Interviewer: The target is a peptidase from Bacteroidales, possibly just one domain of it, with this sequence: MFVMAKYLWKVDVVKNAGQLVKGMTVEIIMENTSAKPQAKHIIEAIKNKYGVTVSSCHCTTSNFNFQKLS
The starting binder is an antibody Fv, heavy chain (HC) and light chain (LC): VH: EVQLQQSGTVLARPGASVKMSCEASGYTFFNFRFHWVKQRPGQGLEWIGAINVAFGTASYIQKFKGKAKLTAVTSTTSVYMELSSLTNEDSAVYYCTLDEGPNSNTYWGQGTLVTVSA VL: EIVLTQSPVTLSVTPGDSVSLSCRASRDVILILHWFQQTSHESPRLLIKYAHIPVSGIPSRFSGSGSGTDFTLSINSVETEDFGMYFCQQELSTTYTFGGGTKLEIK

Here is the predicted structure of the unmutated complex.
């Protein structure tokens, strides 16, 4: 009965902050929620794609552009 | 108007190594991840790997681990790929590309021809 | 490694025909599938991102559809400059892959 709803987001870094570099882009899959990605999802995605660890204190909403693709 | 300028044609012998470059210009601050792509004559595209210029971190498809080594120089926005233990299978055009967030376009260099012959 | 299988290998058409090119992924890539064009002697260029989003400046005759494992690039009314190679690419995993390509050639 349970169906996994998947929402694809494109998150672009638009402002340098700590280890965040303007121009970084990640694709994030949010499961069973239509909420936009939070700091923990962004940090994990950046680690996976770019191999760097970003502090949550730099993951304020204004540092990103969020685009829901699904 | 981002431009990627790649280094020139390389003629090499089997067993040697070659190092090629890709330099970006004409952008403001969106240069952080370069990809390298191989294309043998008359054949399709193969993704080799990518490197984050800011941190020098690289990832590779399994086929190219140990064959290709990516490095970057942040101050000049230049990236390099070294191919080792060259064989005839390495003869190809090698492209660098840049794909950045707000600029949804992919920018490609003109390609570097590598010819490996005995 | 995610394998992308493109079909047909070659597609021969007359200018003005409408065509569909297929890309099938070995696993669910959701919408993280892109289409590239490579016409004679040029570097590839990006046409469609995320299965269906055209890149700025791409002619409106190009469109993409599909999700998951089955994707289609459509060209409505092929023009002479469209002949060449078409590749799909996935970026779901940290190791990207391309399909083998479809050659669009004049009949």
């Amino acid at each position: 009965m349970f169906v996994m709803a998947k929402y694809l987001w494109k998150v672009d870094v638009v402002k340098n902050a700590g280890q965040l570099v303007k121009g970084m882009t990640v694709e994030i899959i949010m499961e069973n929620t239509s909420a936009k990605p939070q700091a923990k999802h962004i940090i994990e995605a950046i680690k996976n794609k770019y191999g760097v660890t970003v502090s949550s204190c730099h993951c304020t909403t204004s540092n990103f552009n969020f685009q829901k693709l699904s | 108007e981002v431009q990627l300028q790649q280094s020139g044609t390389v003629l090499a012998r089997p067993g040697a190594s070659v190092k090629m470059s890709c330099e970006a210009s004409g952008y403001t601050f969106f240069n952080f991840r370069f990809h390298w792509v191989k294309q043998r004559p008359g054949q399709g595209l193969e993704w080799i790997g990518a490197i984050n210029v800011a941190f020098g971190t690289a990832s590779y498809i399994q086929k190219f681990k140990g064959k290709a080594k990516l490095t970057a120089v942040t101050s000049t926005t230049s990236v390099y790929m070294e191919l080792s233990s060259l064989t005839n299978e390495d003869s190809a055009v090698y492209y660098c590309t840049l794909d950045e967030g707000p600029n949804s376009n992919t920018y490609w260099g003109q390609g570097t021809l590598v010819t490996v012959s005995a | 490694e995610i394998v992308l299988t493109q079909s047909p290998v070659t597609l021969s058409v007359t200018p003005g025909d409408s065509v569909s090119l297929s890309c099938r992924a070995s696993r669910d890539v959701i919408l993280i599938l892109h289409w590239f064009q490579q016409t004679s002697h040029e570097s590839p260029r990006l046409l469609i991102k995320y299965a269906h989003i055209p890149v700025s400046g791409i002619p409106s005759r190009f469109s993409g559809s599909g999700s998951g494992t089955d994707f289609t690039l459509s060209i409505n009314s092929v023009e002479t400059e469209d002949f060449g190679m078409y590749f799909c690419q996935q970026e779901l995993s940290t190791t990207y892959t391309f399909g083998g390509g479809t050659k669009l050639e004049i009949k």
Every structure and every effect discussed here was calculated from modelled interfaces; nothing was measured at the bench.

Interviewer: Say what HC F32S/LC Y50E does to the interaction with the target.

Designer: It is predicted to loosen it badly, so the start remains the running best. Counting straight along each chain, HC F32 is in CDR-H1 and has no steady target contact. LC Y50, in CDR-L2, does real work: it hydrogen-bonds to target E27 and rests against E27 and L69. In the mutant, neither new residue settles into a trustworthy position. A likely reason is charge, since the Y50E substitution puts an acid where the target already has one.

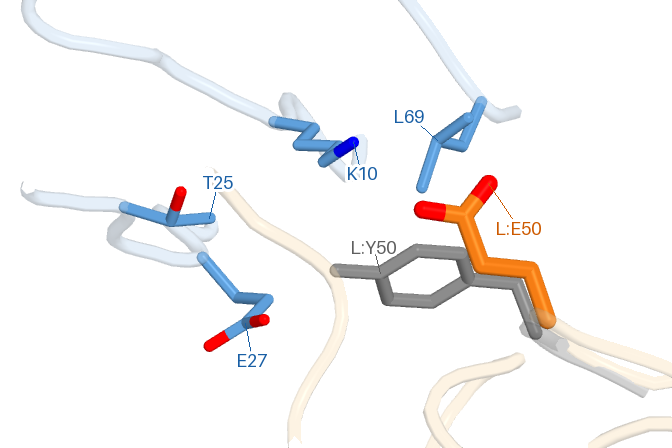
LC Y50E laid onto the earlier design's pose, with the old side chain gray, the new one orange and target residues K10, T25, E27 and L69 blue. Only one of the repeated predictions is pictured each time, with dashes for its possible hydrogen bonds; the text follows the consensus of the predictions, so the two can differ.

Interviewer: So if I introduce HC F32W/HC G101Y, does binding go down?

Designer: No, it is predicted to hold about steady, and the mutant is not carried forward. W32 still finds no lasting partner. In CDR-H3, G101 gives a backbone hydrogen bond to target T25; Y101 instead lays its ring against target D12, K22 and G23. Perhaps the new aromatic surface roughly pays for the lost hydrogen bond.

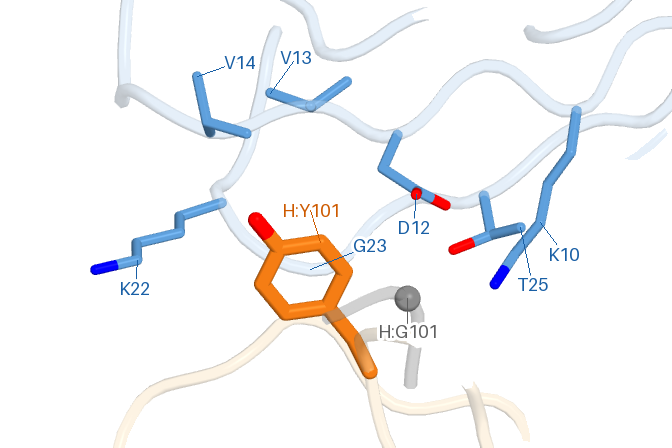
HC G101Y beside target residues K10, D12, V13, V14, K22, G23 and T25.

Interviewer: Had the designers chosen HC R33W/HC G101Y, would the binder have held onto the target more firmly?

Designer: No, far less firmly, by the prediction, and the start stays in place. R33, in CDR-H1, lies along target K49 and Y50. With tryptophan there, the model is unsure where either new side chain goes. G101Y also appears in the previous mutant, which holds level, so suspicion falls on R33W, though the pair doesn't prove it. Tryptophan is bulky and lacks arginine's charge, which may not suit this spot.

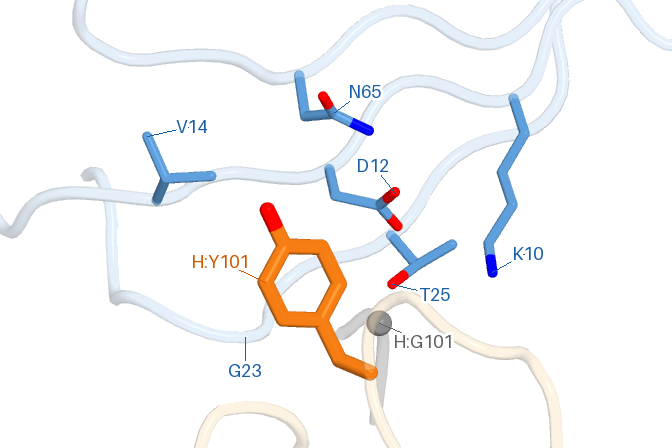
HC G101Y in the R33W/G101Y mutant, near target residues K10, D12, V14, G23, T25 and N65.

Interviewer: HC R33W/LC Y96R: good idea or bad idea for binding?

Designer: Bad idea; binding is predicted to drop, and the running best is unchanged. R33 again gives up its place against target K49 and Y50 for a tryptophan with no dependable placement. LC Y96, in CDR-L3, only brushes K49, and R96 isn't placed reliably either. An arginine near a lysine risks repulsion, but the two substitutions can't be separated here.

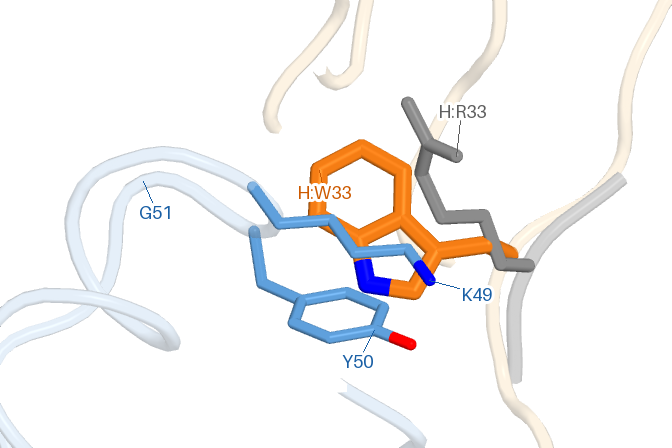
HC R33W laid onto the earlier design's pose, with target residues K49, Y50 and G51.

Interviewer: Say what HC E100V/LC L31D does to the interaction.

Designer: It is predicted to loosen it, so the start still stands. E100, in CDR-H3, has no steady contact to lose. LC L31, in CDR-L1, lightly touches target L8, L69 and S70. Neither V100 nor D31 takes up a clear position. The plausible problem is D31, a charged side chain facing two greasy leucines.

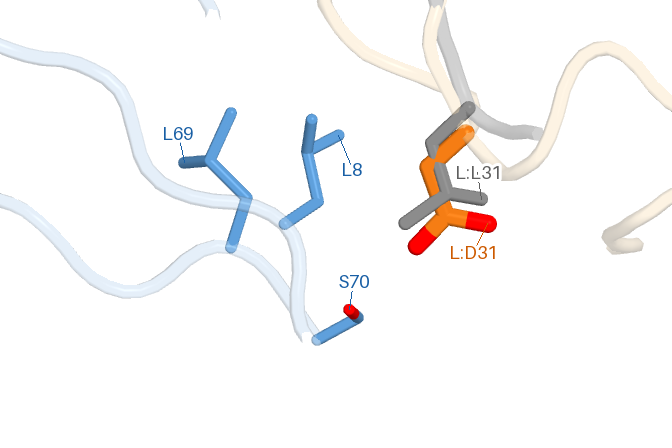
LC L31D beside target residues L8, L69 and S70.

Interviewer: So if I introduce LC I30V/LC L92F, does binding go down?

Designer: No, it is predicted to go up, and both substitutions are carried into the new running best. In CDR-L1, V30 keeps the contact that I30 has with target I29. In CDR-L3, L92 merely grazes I29, while F92 sits firmly against it. Elsewhere, HC F32 now reaches target V21 and LC L31 settles on L8. The larger aromatic ring probably suits greasy I29, but the two changes arrive together, so neither can claim the gain.

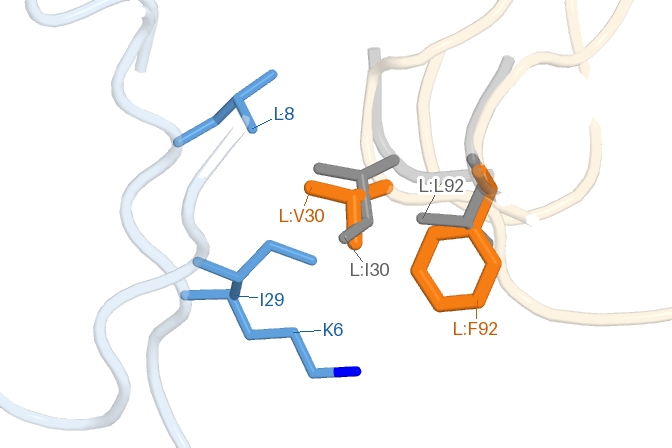
LC I30V and L92F around target residues K6, L8 and I29.

Interviewer: Had the designers chosen HC F55E/LC I32F, would the binder have held on more firmly?

Designer: No, far less firmly, as modelled, and the mutant is dropped. F55, in CDR-H2, nestles against target M24 and V52; LC I32, in CDR-L1, against L8 and E27. Both replacements lose any well-defined position. F55E swaps a greasy ring for a charge beside greasy residues, which is a likely cause of trouble. What I32F contributes is unclear.

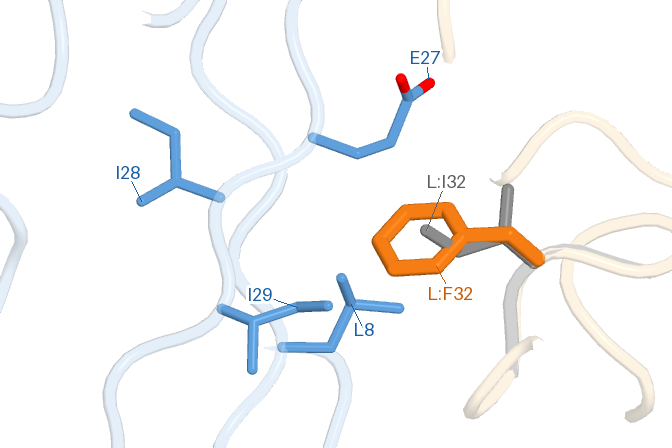
LC I32F laid onto the earlier design's pose, with target residues L8, E27, I28 and I29.

Interviewer: And HC F30V/HC F55Y: good idea or bad idea?

Designer: Neither, really. Binding is predicted to stay about level, and the running best is kept. V30 is smaller than F30 and only skims target K22 and G23, where the phenylalanine rests properly on K22. Y55 gives up M24 but keeps V52, and hydrogen-bonds to Q19, including its backbone. The polar hydroxyl may offset some lost greasy contact.

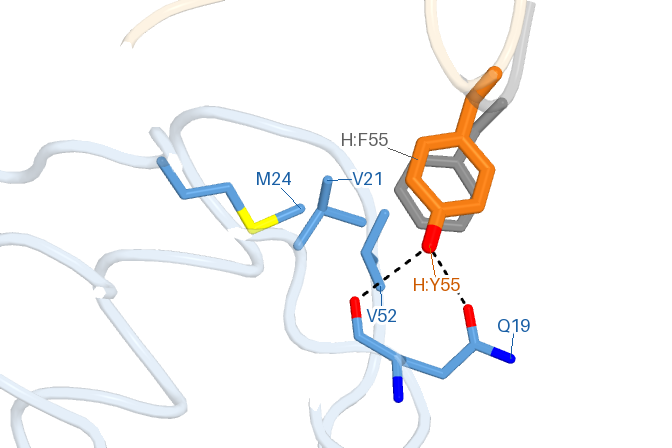
HC F55Y with target residues Q19, V21, M24 and V52.

Interviewer: Say what LC V30A/LC Y96M does to the interaction.

Designer: It is predicted to loosen it severely, so V30 and Y96 stay. A30 still touches target I29, though with less side chain to offer. M96 loses the faint contact Y96 has with K49. HC F32 also comes away from M24 and Y50, while HC G101 gains a backbone hydrogen bond to K10. These shifts don't fully account for so large a fall.

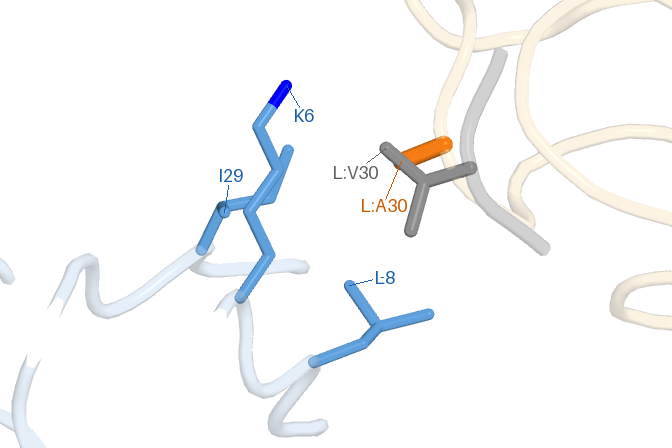
LC V30A beside target residues K6, L8 and I29.

Interviewer: So if I introduce HC E100W/LC V30I, does binding go down?

Designer: Yes, it is predicted to drop, and the mutant is not kept. On paper it gains contacts: W100 covers target K22 and G23, where E100 touches nothing steadily, and I30 reaches L8 as well as I29. The one listed loss is HC F32's contact with Y50. The contacts don't explain the result.

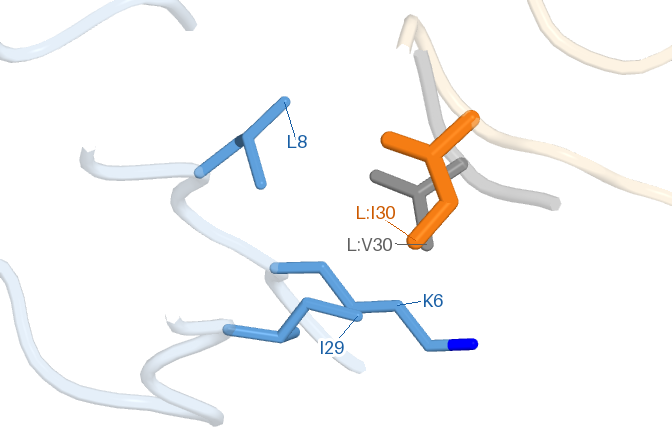
LC V30I beside target residues K6, L8 and I29.

Interviewer: Had the designers chosen HC G101N/LC Y50H, would the binder have held on more firmly?

Designer: No, far less firmly, according to the model, and the running best survives. LC Y50 now rests on target K10, E27 and L69 and still hydrogen-bonds to E27. HC G101 just brushes K10. Neither N101 nor H50 is placed with any certainty. Histidine has a smaller ring than tyrosine and may fill this site poorly, though G101N could share the blame.

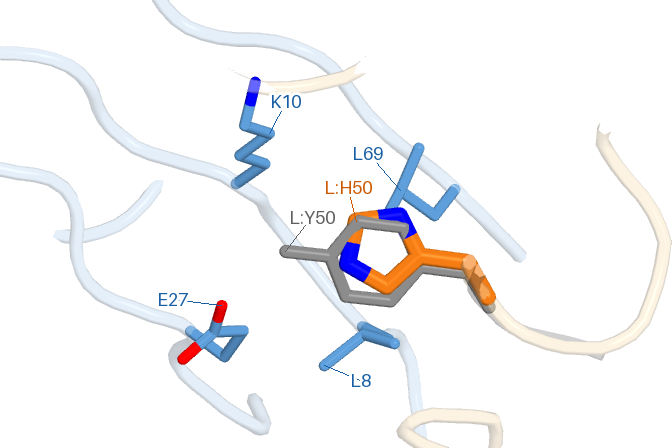
LC Y50H laid onto the earlier design's pose, with target residues L8, K10, E27 and L69.

Interviewer: HC T106N/LC T94N: good idea or bad idea?

Designer: Good idea; affinity is predicted to rise, and both asparagines join the running best. The cause is hard to see. HC position 106, in CDR-H3, has no steady contact before or after, and LC position 94, in CDR-L3, grazes target N48 either way. Around them, HC F29 moves onto G23 and N31 onto V21, while F32 loses V21, M24 and Y50. Nothing here singles out one substitution.

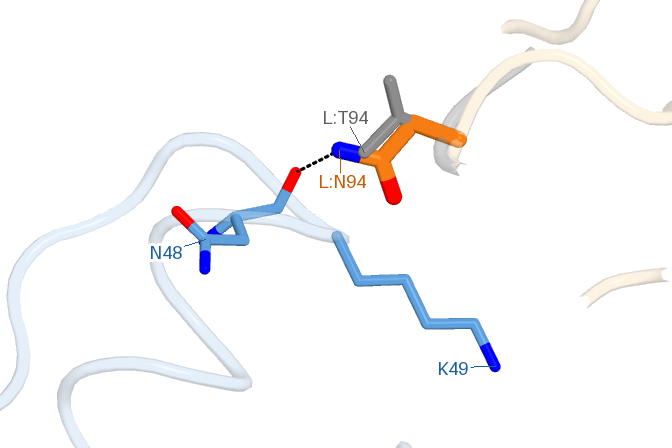
LC T94N near target residues N48 and K49.

Interviewer: Say what HC F29Y/LC D28S does to the interaction.

Designer: It is predicted to loosen it greatly, so both originals stay. Y29 keeps F29's contacts with target K22 and G23. The sharper change is in CDR-L1, where D28 forms a salt bridge with target K6 and S28 touches nothing steadily. Serine carries no charge to answer the lysine, a probable part of the loss. HC T57's hydrogen bond to the Y50 backbone and LC F92's contact with I29 disappear too.

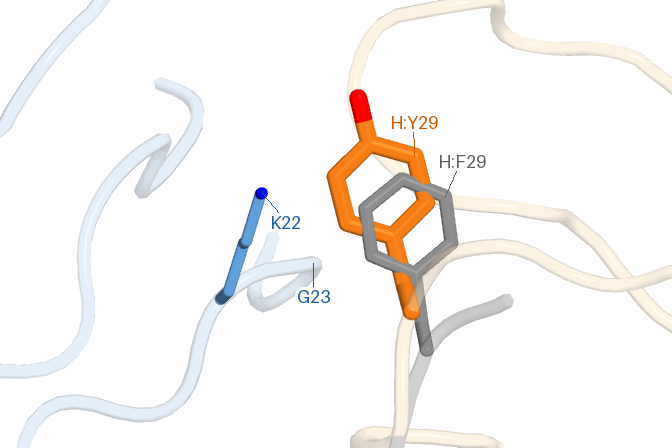
HC F29Y beside target residues K22 and G23.

Interviewer: So if I introduce LC V29I/LC N94R, does binding go down?

Designer: Yes, a drop is predicted, and the running best is unchanged. Position 29 has no steady contact with either residue. R94 still only skims target N48, as N94 does, so its extra length and charge buy nothing visible. HC F29 also leaves G23. That is thin evidence for a cause.

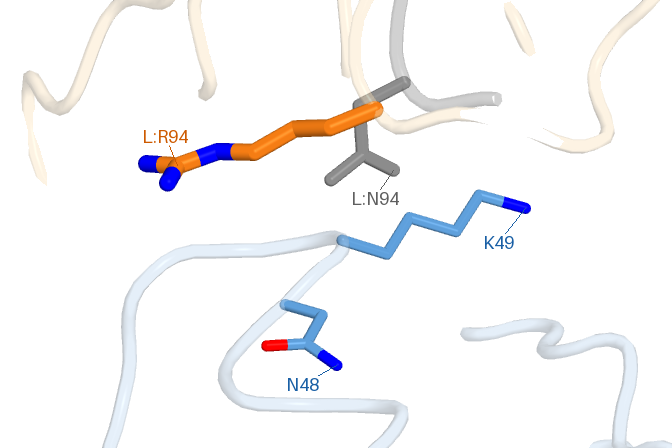
LC N94R near target residues N48 and K49.

Interviewer: Had the designers chosen HC F30D/LC L31F, would the binder have held on more firmly?

Designer: No, less firmly, by the prediction, and the mutant is set aside. D30 actually gains a hydrogen bond to target N16 and a backbone-to-backbone one with K22, where F30 only grazes V21 and K22. F31 keeps L31's contacts with L8 and S70. Against that, HC T57 loses its hydrogen bond to the Y50 backbone. That loss may matter, but the contacts as a whole don't settle it.

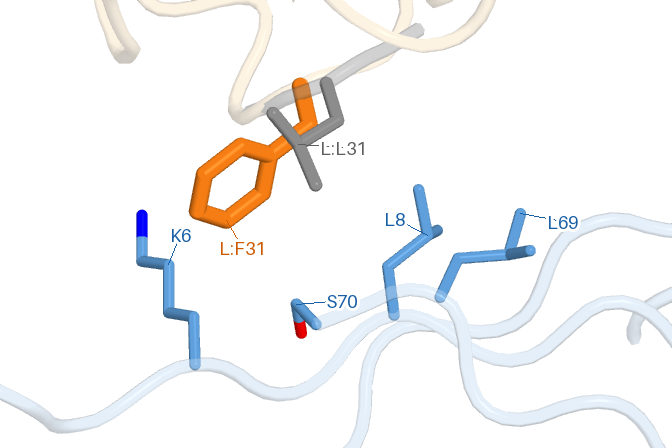
LC L31F with target residues K6, L8, L69 and S70.

Interviewer: HC N52A/HC G101Y: good idea or bad idea?

Designer: Good idea; binding is predicted to improve, and both substitutions are carried forward. In CDR-H2, A52 keeps N52's contact with target Y50. Y101 rests squarely on D12, K22 and G23, where G101 only brushes its neighbours. HC F55 also gains Y50, while F29 loses G23 and P102 loses its contacts with K10 and D12. Tyrosine's broad ring plausibly helps, but N52A comes with it.

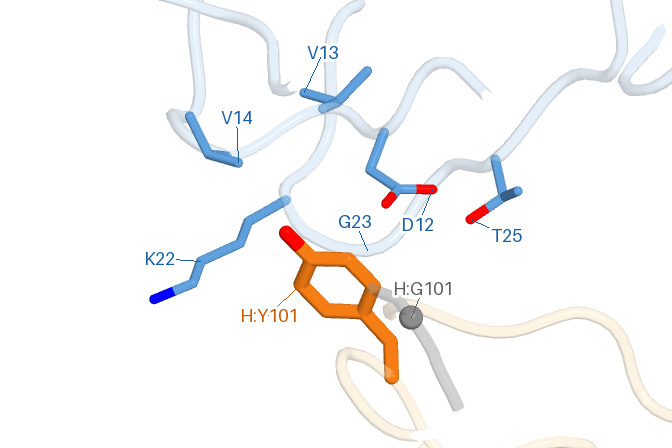
HC G101Y with target residues D12, V13, V14, K22, G23 and T25.

Interviewer: Say what HC F55N/LC L31Y does to the interaction.

Designer: It is predicted to loosen it drastically, so F55 and L31 remain. F55 lies across target Q19, V21, M24, Y50 and V52; N55 just brushes Y50 and V52. Y31 still sits on S70, as L31 does. Replacing a large greasy ring with a small polar group is the likelier culprit.

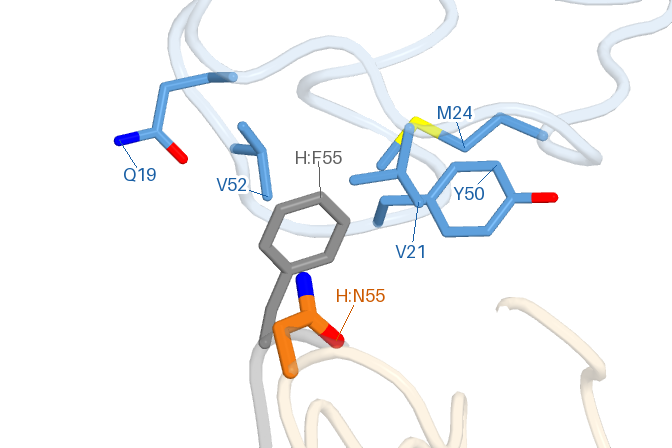
HC F55N with target residues Q19, V21, M24, Y50 and V52.

Interviewer: Where does that leave the design?

Designer: The overall best is the starting antibody plus LC I30V/L92F, HC T106N/LC T94N and HC N52A/G101Y. It is predicted to bind far better than the start. Whether it binds in reality is unknown.

Its heavy and light chains read: VH: EVQLQQSGTVLARPGASVKMSCEASGYTFFNFRFHWVKQRPGQGLEWIGAIAVAFGTASYIQKFKGKAKLTAVTSTTSVYMELSSLTNEDSAVYYCTLDEYPNSNNYWGQGTLVTVSA VL: EIVLTQSPVTLSVTPGDSVSLSCRASRDVVLILHWFQQTSHESPRLLIKYAHIPVSGIPSRFSGSGSGTDFTLSINSVETEDFGMYFCQQEFSNTYTFGGGTKLEIK

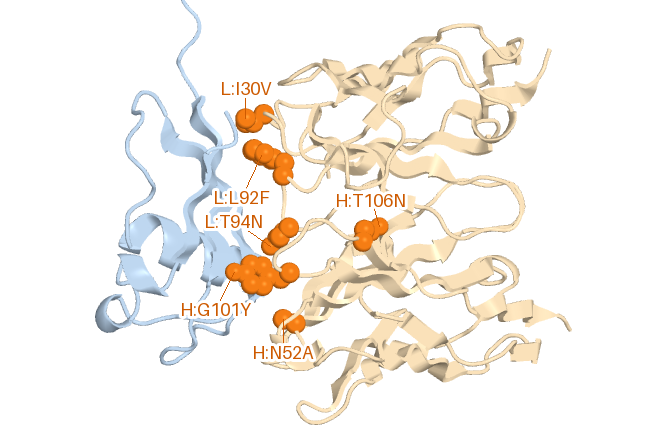
The whole final complex, target pale blue and binder pale orange, with the side chains that differ from the start as orange spheres.

Interviewer: So what does this target want from a binder?

Designer: The predictions favor a large aromatic at HC 55, over target V21, M24, Y50 and V52. Phenylalanine serves, tyrosine comes out level alongside F30V, and the mutants with glutamate or asparagine fall far behind. HC 101 can use tyrosine against D12, K22 and G23, though its benefit depends on its company. Keep arginine at HC 33, since both tryptophan mutants lose, and keep T57's hydrogen bond to the Y50 backbone.

On the light chain, keep an acid at 28 for K6 and tyrosine at 50 for E27, K10 and L69. Valine at 30 and phenylalanine at 92 suit greasy I29; at 30, the alanine and isoleucine mutants both do worse. Leucine at 31 outlasts aspartate, phenylalanine and tyrosine, and asparagine at 94 outlasts arginine. Most of these verdicts come from paired changes, so they are leanings, not proofs.

Above all, avoid putting charge against the greasy patches or an acid beside E27, and don't count contacts alone: some mutants gain them and are still predicted to bind worse.